# Mutations in a minibinder against CheD

The target was the probable chemoreceptor glutamine deamidase CheD from Pseudomonadota.

Target sequence: MIATSTTSTVRTVRQTIMQGEARASADERVIMSTVLGSCVATCLYDPIARVGGMNHYLLAKPLDQSVACSDGSYGLYLMELLINEMLKLGADKRRMKARLYGGANMSAGLSRIGSENAAFARQFLRDEAIQTVFEDLEGSNARRIEFSPVNGLVRARTVVGEAVPSIKPINLTKDNPRGGSQGQLGDVDLF

Starting binder sequence: MKDPAIREAEEIIKEWPGVPKRILKRHLRLFKRFLKNNPDAPLKILESFLLKMQYALQDEWLRRR

Modelled complex:
């Protein structure tokens, strides 16, 4: 009786996964949600342990270690954190399945950022031998997703038809008297 | 007189009117603190910080849709 579950479920516990966060749960009431422009979310699920988790990251690599070493939003750190949180709850890495979302290229001048985040996620999962069972990556639209960590189910909606403010390239050299060899734009920093 | 990087951060903030002022001010404070703590940071690092700030503000804007 599918309809009976709608009347007996008093409430769900919603967790918004912010940029720079990773969380895992084995609680059947938990729904993890996030909104993704060029950021990527990884949803991991162990169907035997019934443990899942989600991370949300913007950049695949940290900025310069000496000036940005406390930035917890880079992809490698958040992937490791997500896996560790699932292991603490009894998941087995060899059983984990992944779903990937986000990485939209919503600004013509910066369209590579979303694709670069997606490429990192794909490569990380290959390197760790974690099976990717679904991808909804890149494209031109933002996504809102909701993930049930215990059931491994994701619902996704495209955010369409609105004027999302554009991400603009930054060039400090043209207005900065500090020096001439500083025209290196940041797409190299992503890898 | 004002640091060009701070001017750029202030211009970025103006592009996101749908984000609450509290959140906009927080991001500006974080950038100013970063500059104070890293006076010799390369311009490339400052540019990366400001790019990341824009993506964070875009996420905040999208969350309110």

All structures and outcomes described here were computed, not measured.

Variant 1. What p.Glu47Gln did, basically, was leave predicted binding as it was. In binder helix 3, either side chain lay against target Ile170 and hydrogen-bonded to the target's Leu172 backbone, although glutamine lost target Asn171. The charge therefore seemed dispensable. The starting design remained the template, the best design so far.

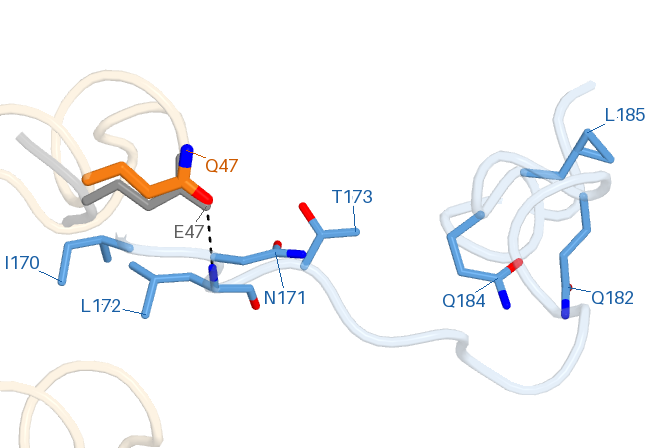
Binder p.Glu47Gln near target Ile170, Asn171 and Leu172, with the old side chain gray, the new orange and target residues blue. These views use one predicted model apiece and draw its polar contacts as dashes; the text goes by what most predictions agree on, which may be fewer bonds.

Variant 2. The effect of p.Leu62Ala was to reduce predicted target engagement. Leucine in helix 3 had rested against target Val35 and Ala142, whereas the alanine variant could not be placed reliably. A methyl group was probably too short to cover this nonpolar patch, and leucine stayed.

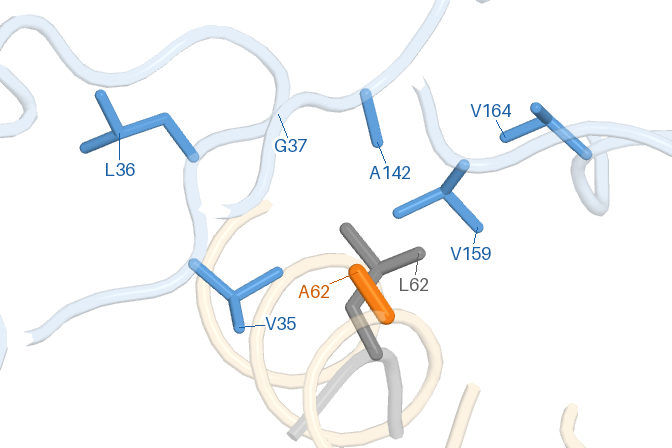
Binder p.Leu62Ala near target Val35 and Ala142.

Variant 3. The binder with p.Leu43Ile + p.Asp59Glu was predicted to outbind the template. In helix 3, residue 43 traded target Leu172 and Thr173 for Asn176. Aspartate had hydrogen-bonded to target Gln19; glutamate, one carbon longer, bonded to target His56 and touched Cys39. That reach may have helped, but neither mutation was tested alone. Both entered the template.

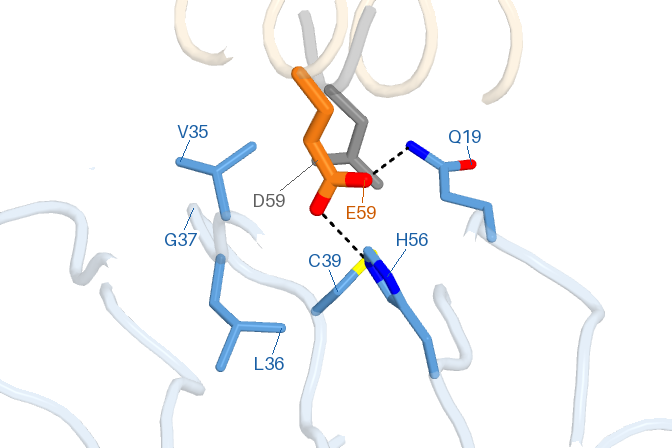
Binder p.Asp59Glu near target Gln19, Cys39 and His56.

Variant 4. Computed against the template, p.Ile12Thr + p.Lys52Arg came out flat for binding. Threonine in helix 1 only grazed target Ile170, which isoleucine had covered. Arginine in helix 3 kept the positive charge and made firmer contact with target Leu58. A small loss and gain may have cancelled; neither mutation was kept.

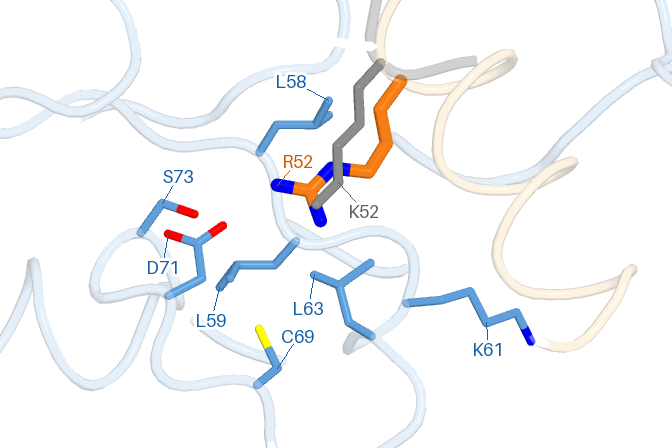
Binder p.Lys52Arg near target Leu58, Cys69 and Asp71.

Variant 5. When the binder took on p.Pro4Lys + p.Tyr55Ala, the result was an improvement in predicted binding. In helix 1, residue 4 left target Asp175 and Pro177 to hydrogen-bond with the target's Leu172 backbone. In helix 3, alanine gave up most of tyrosine's packing against target Ser38, Leu58, Ile113 and Ile167. The binder shifted, and its Ser48 bonded to target Asp71. Removing the ring may have allowed better seating, though lysine could also explain the gain. Both were carried forward.

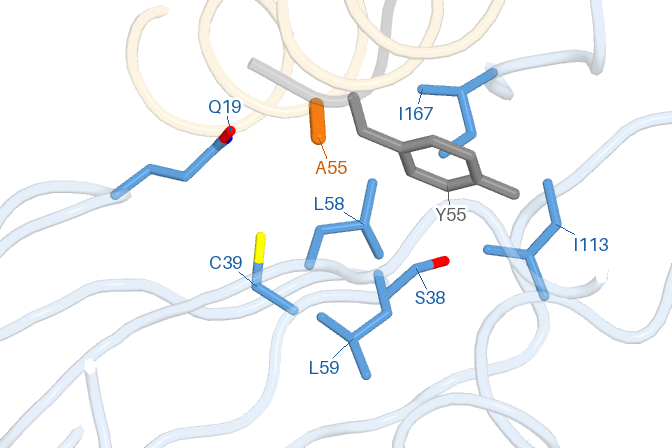
Binder p.Tyr55Ala near target Ser38, Leu58, Ile113 and Ile167.

Variant 6. The p.Ala5Glu + p.Leu62Ile variant was expected to bind about as tightly as the template. Residue 5 in helix 1 still touched target Leu172. Isoleucine lost target Val159 and Val164 but held Val35 and Ala142, suggesting that another bulky aliphatic residue could serve where alanine had fallen short. The template was unchanged.

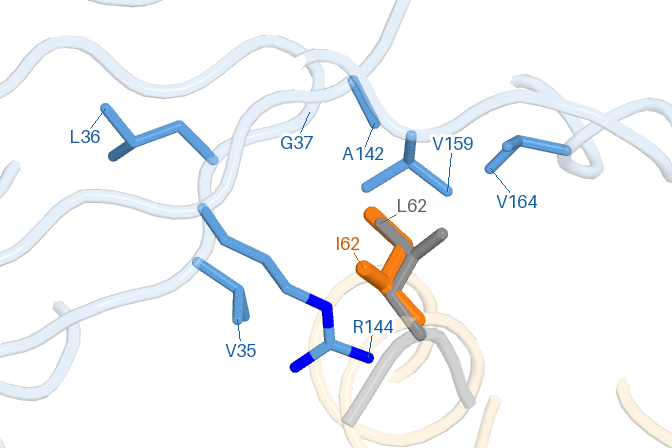
Binder p.Leu62Ile near target Val35, Ala142, Val159 and Val164.

Variant 7. What p.Lys52Ile + p.Gln54Asp did was reduce predicted binding. In helix 3, isoleucine touched target Leu58 and Leu59 but could not replace lysine's salt bridge to target Asp71. Aspartate, shorter than glutamine and lacking its amide donor, lost the hydrogen bond to the target's Lys168 backbone. Either polar loss could have mattered, and the pair was dropped.

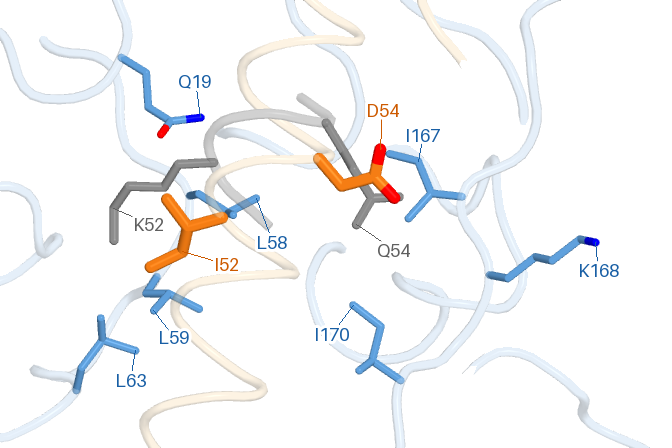
Binder p.Lys52Ile + p.Gln54Asp near target Leu58, Leu59, Ile167 and Lys168.

Variant 8. With p.Gln58Ile, modelled target engagement fell relative to the template. This helix 3 position kept target Val164 and Ile167 and added Met106, but lost its hydrogen bond to the target's Pro165 backbone as the binder shifted. Extra nonpolar contact apparently could not replace that bond, so glutamine stayed.

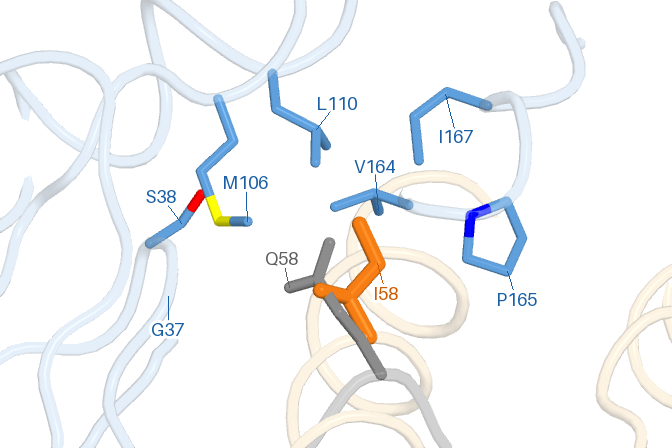
Binder p.Gln58Ile near target Met106, Val164, Pro165 and Ile167.

Variant 9. The binder with p.Met1Glu + p.Ala55Phe was predicted to underperform the template. At the N-terminus, methionine had touched target Leu172, while glutamate found no lasting partner. Phenylalanine restored the earlier tyrosine's contacts, yet the bond from binder Ser48 to target Asp71 disappeared. This again suggested that a ring hindered seating, without isolating its effect. Neither mutation was kept.

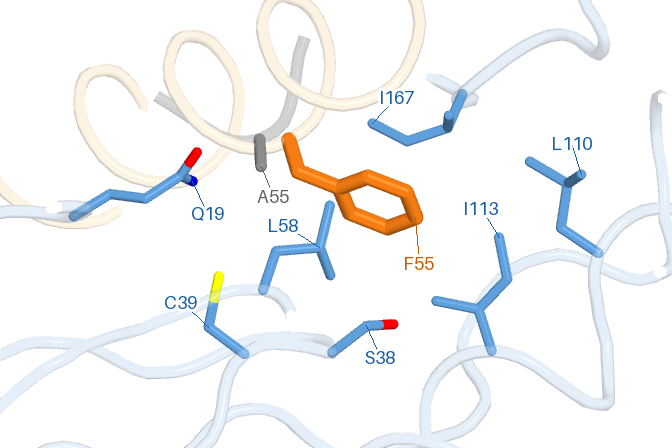
Binder p.Ala55Phe near target Ser38, Leu58, Ile113 and Ile167.

Variant 10. For p.Glu47Gln + p.Leu50Arg, the computed outcome was negative for binding. In helix 3, glutamine retained only target Leu172, while arginine left that residue and bonded to the target's Lys168 backbone. The binder shifted, and its Lys4 also lost target Leu172. Because glutamine had been tolerated in the starting design, a charge beside nonpolar target Ile170 seemed the likelier cause. The template stood.

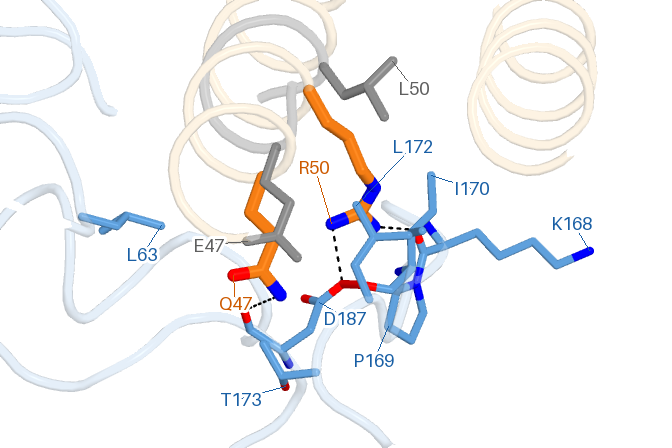
Binder p.Glu47Gln + p.Leu50Arg near target Lys168, Ile170 and Leu172.

Variant 11. Giving the binder p.Glu8Asp + p.Glu60Leu resulted in a large loss of predicted binding. The shorter aspartate in helix 1 lost target Ile170 and scarcely reached Leu172. Residue 60 in helix 3 lost only a glancing contact with target Met18. The binder shifted and shed hydrogen bonds elsewhere, but the contacts did not fully explain so large a drop. Both mutations were discarded.

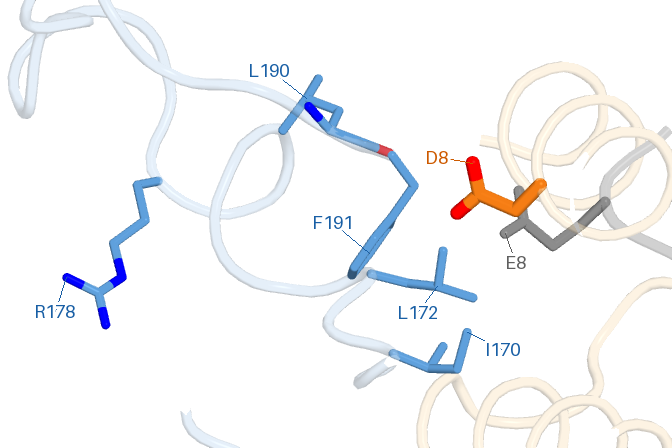
Binder p.Glu8Asp near target Ile170 and Leu172.

Variant 12. The p.Lys52Asn + p.Ala55Pro variant was expected to bind far more weakly than the template. No dependable bound arrangement emerged. Asparagine could not reproduce lysine's salt bridge to target Asp71, and proline, lacking a backbone amide hydrogen, may have disrupted helix 3. Neither was adopted.

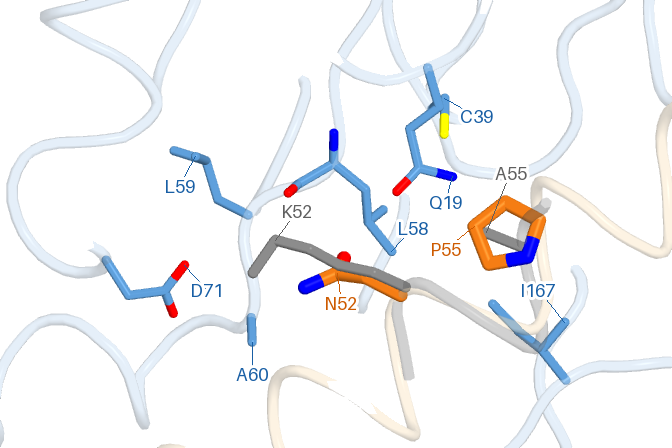
Binder p.Lys52Asn + p.Ala55Pro, laid onto the template's pose, near target Gln19, Leu58 and Asp71.

Variant 13. What p.Trp16Phe did was leave predicted binding essentially unchanged. Either ring in this binder loop leaned on target Pro165. Aromatic faces often pair well with proline, and the smaller ring apparently sufficed. The template kept tryptophan.

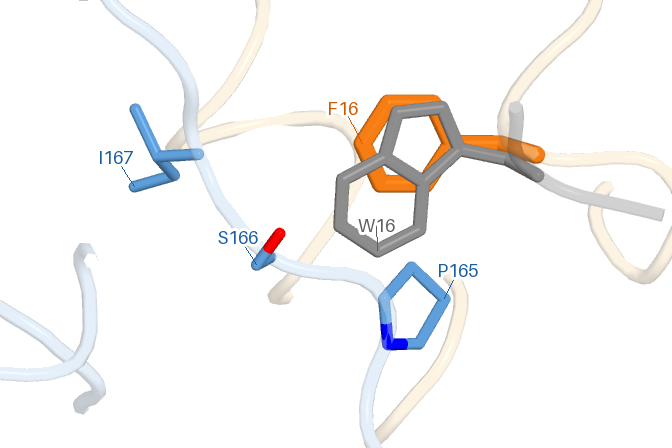
Binder p.Trp16Phe near target Pro165, Ser166 and Ile167.

Variant 14. The effect of p.Leu50Tyr was to improve predicted target engagement. Leucine in helix 3 had touched target Ile170 and Leu172; tyrosine covered target Pro169 and Ile170. The binder shifted, and its Lys4 moved its backbone bond from target Leu172 to Asn171. A broad, uncharged ring plausibly suited this loop better than leucine or arginine. Tyrosine joined the template.

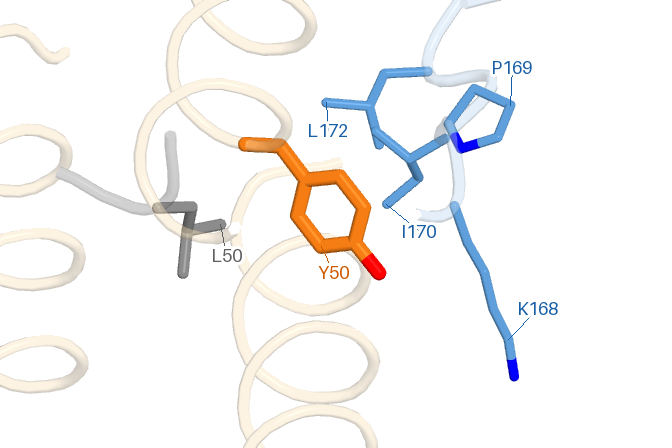
Binder p.Leu50Tyr near target Pro169, Ile170 and Leu172.

Variant 15. The binder with p.Phe49Tyr + p.Lys52Asp underperformed the template in the predictions and docked differently. In helix 3, residue 49 moved from target Leu59 and Leu63 to Gln19 and Leu58. Binder residue 52 left target Leu59 and Ile113 for backbone bonds to target Ser38 and Cys39. The charge reversal or the added hydroxyl may have disfavored the earlier arrangement. Both were dropped.

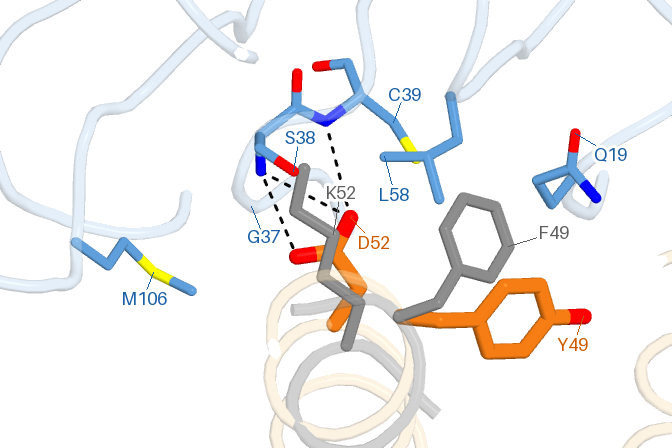
Binder p.Phe49Tyr + p.Lys52Asp, with the template laid onto the new pose, near target Gln19, Ser38, Cys39 and Leu58.

Variant 16. Computed against the template, p.Trp16Phe + p.Arg63Met came out positive for binding. Phenylalanine still met target Pro165, and methionine near the end of helix 3 kept arginine's partners, target Met18 and Val35. The binder shifted, and its Glu8 bonded to the target's Asn171 backbone. Methionine may have suited its nonpolar neighbors better, although phenylalanine had been neutral alone only on an earlier template. Both were kept.

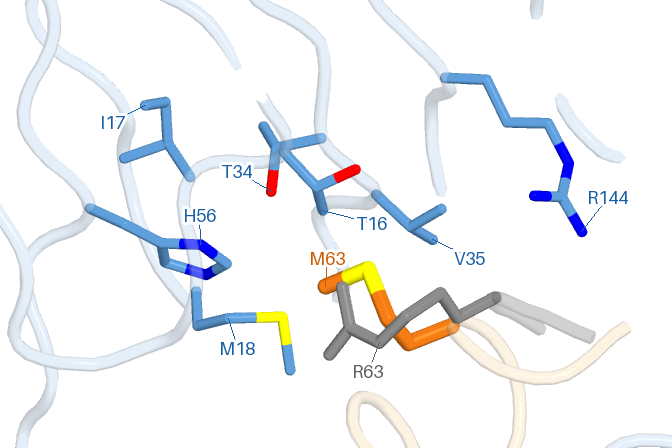
Binder p.Arg63Met near target Met18 and Val35.

The best design overall was variant 16, carrying p.Pro4Lys + p.Trp16Phe + p.Leu43Ile + p.Leu50Tyr + p.Tyr55Ala + p.Asp59Glu + p.Arg63Met. It was predicted to bind far better than the start, with a confidently modelled interface.

Final binder sequence: MKDKAIREAEEIIKEFPGVPKRILKRHLRLFKRFLKNNPDAPIKILESFYLKMQAALQEEWLMRR

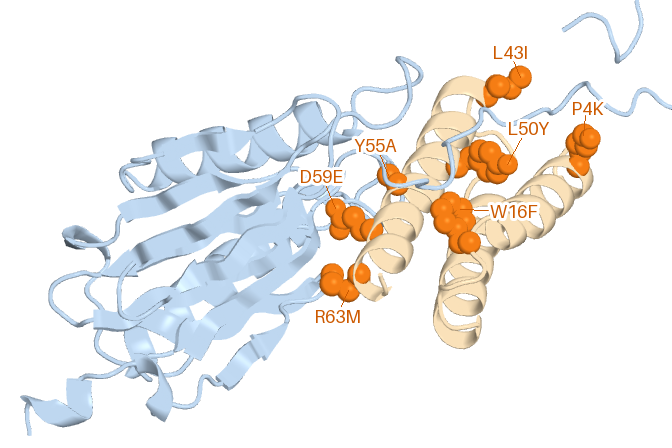
The final complex, with the target pale blue, the binder pale orange and mutated side chains as orange spheres.

The predictions favored a binder that held the target's loop from Ala163 to Leu172 through nonpolar packing and backbone hydrogen bonds. Aromatic binder residues 16 and 61 met target Pro165, while binder Tyr50, the only gain isolated by a single mutation, covered target Pro169 and Ile170. Binder Glu8, Gln54 and Gln58 supplied polar side chains long enough to reach the loop's backbone. Beside the loop, the favored designs placed bulky nonpolar residues at binder positions 62 and 63 against target Val35, and glutamate at 59 toward target His56. They also had a small residue at binder position 55 and a positive charge at 52, which finally paired with target Glu116.

The predictions argued most directly against shrinking binder Leu62 to alanine or replacing binder Gln58 with isoleucine. Paired mutations also cautioned, less conclusively, against shortening binder residues 8 or 54, placing arginine at 50, removing the positive charge at 52, or putting an aromatic ring or proline at 55.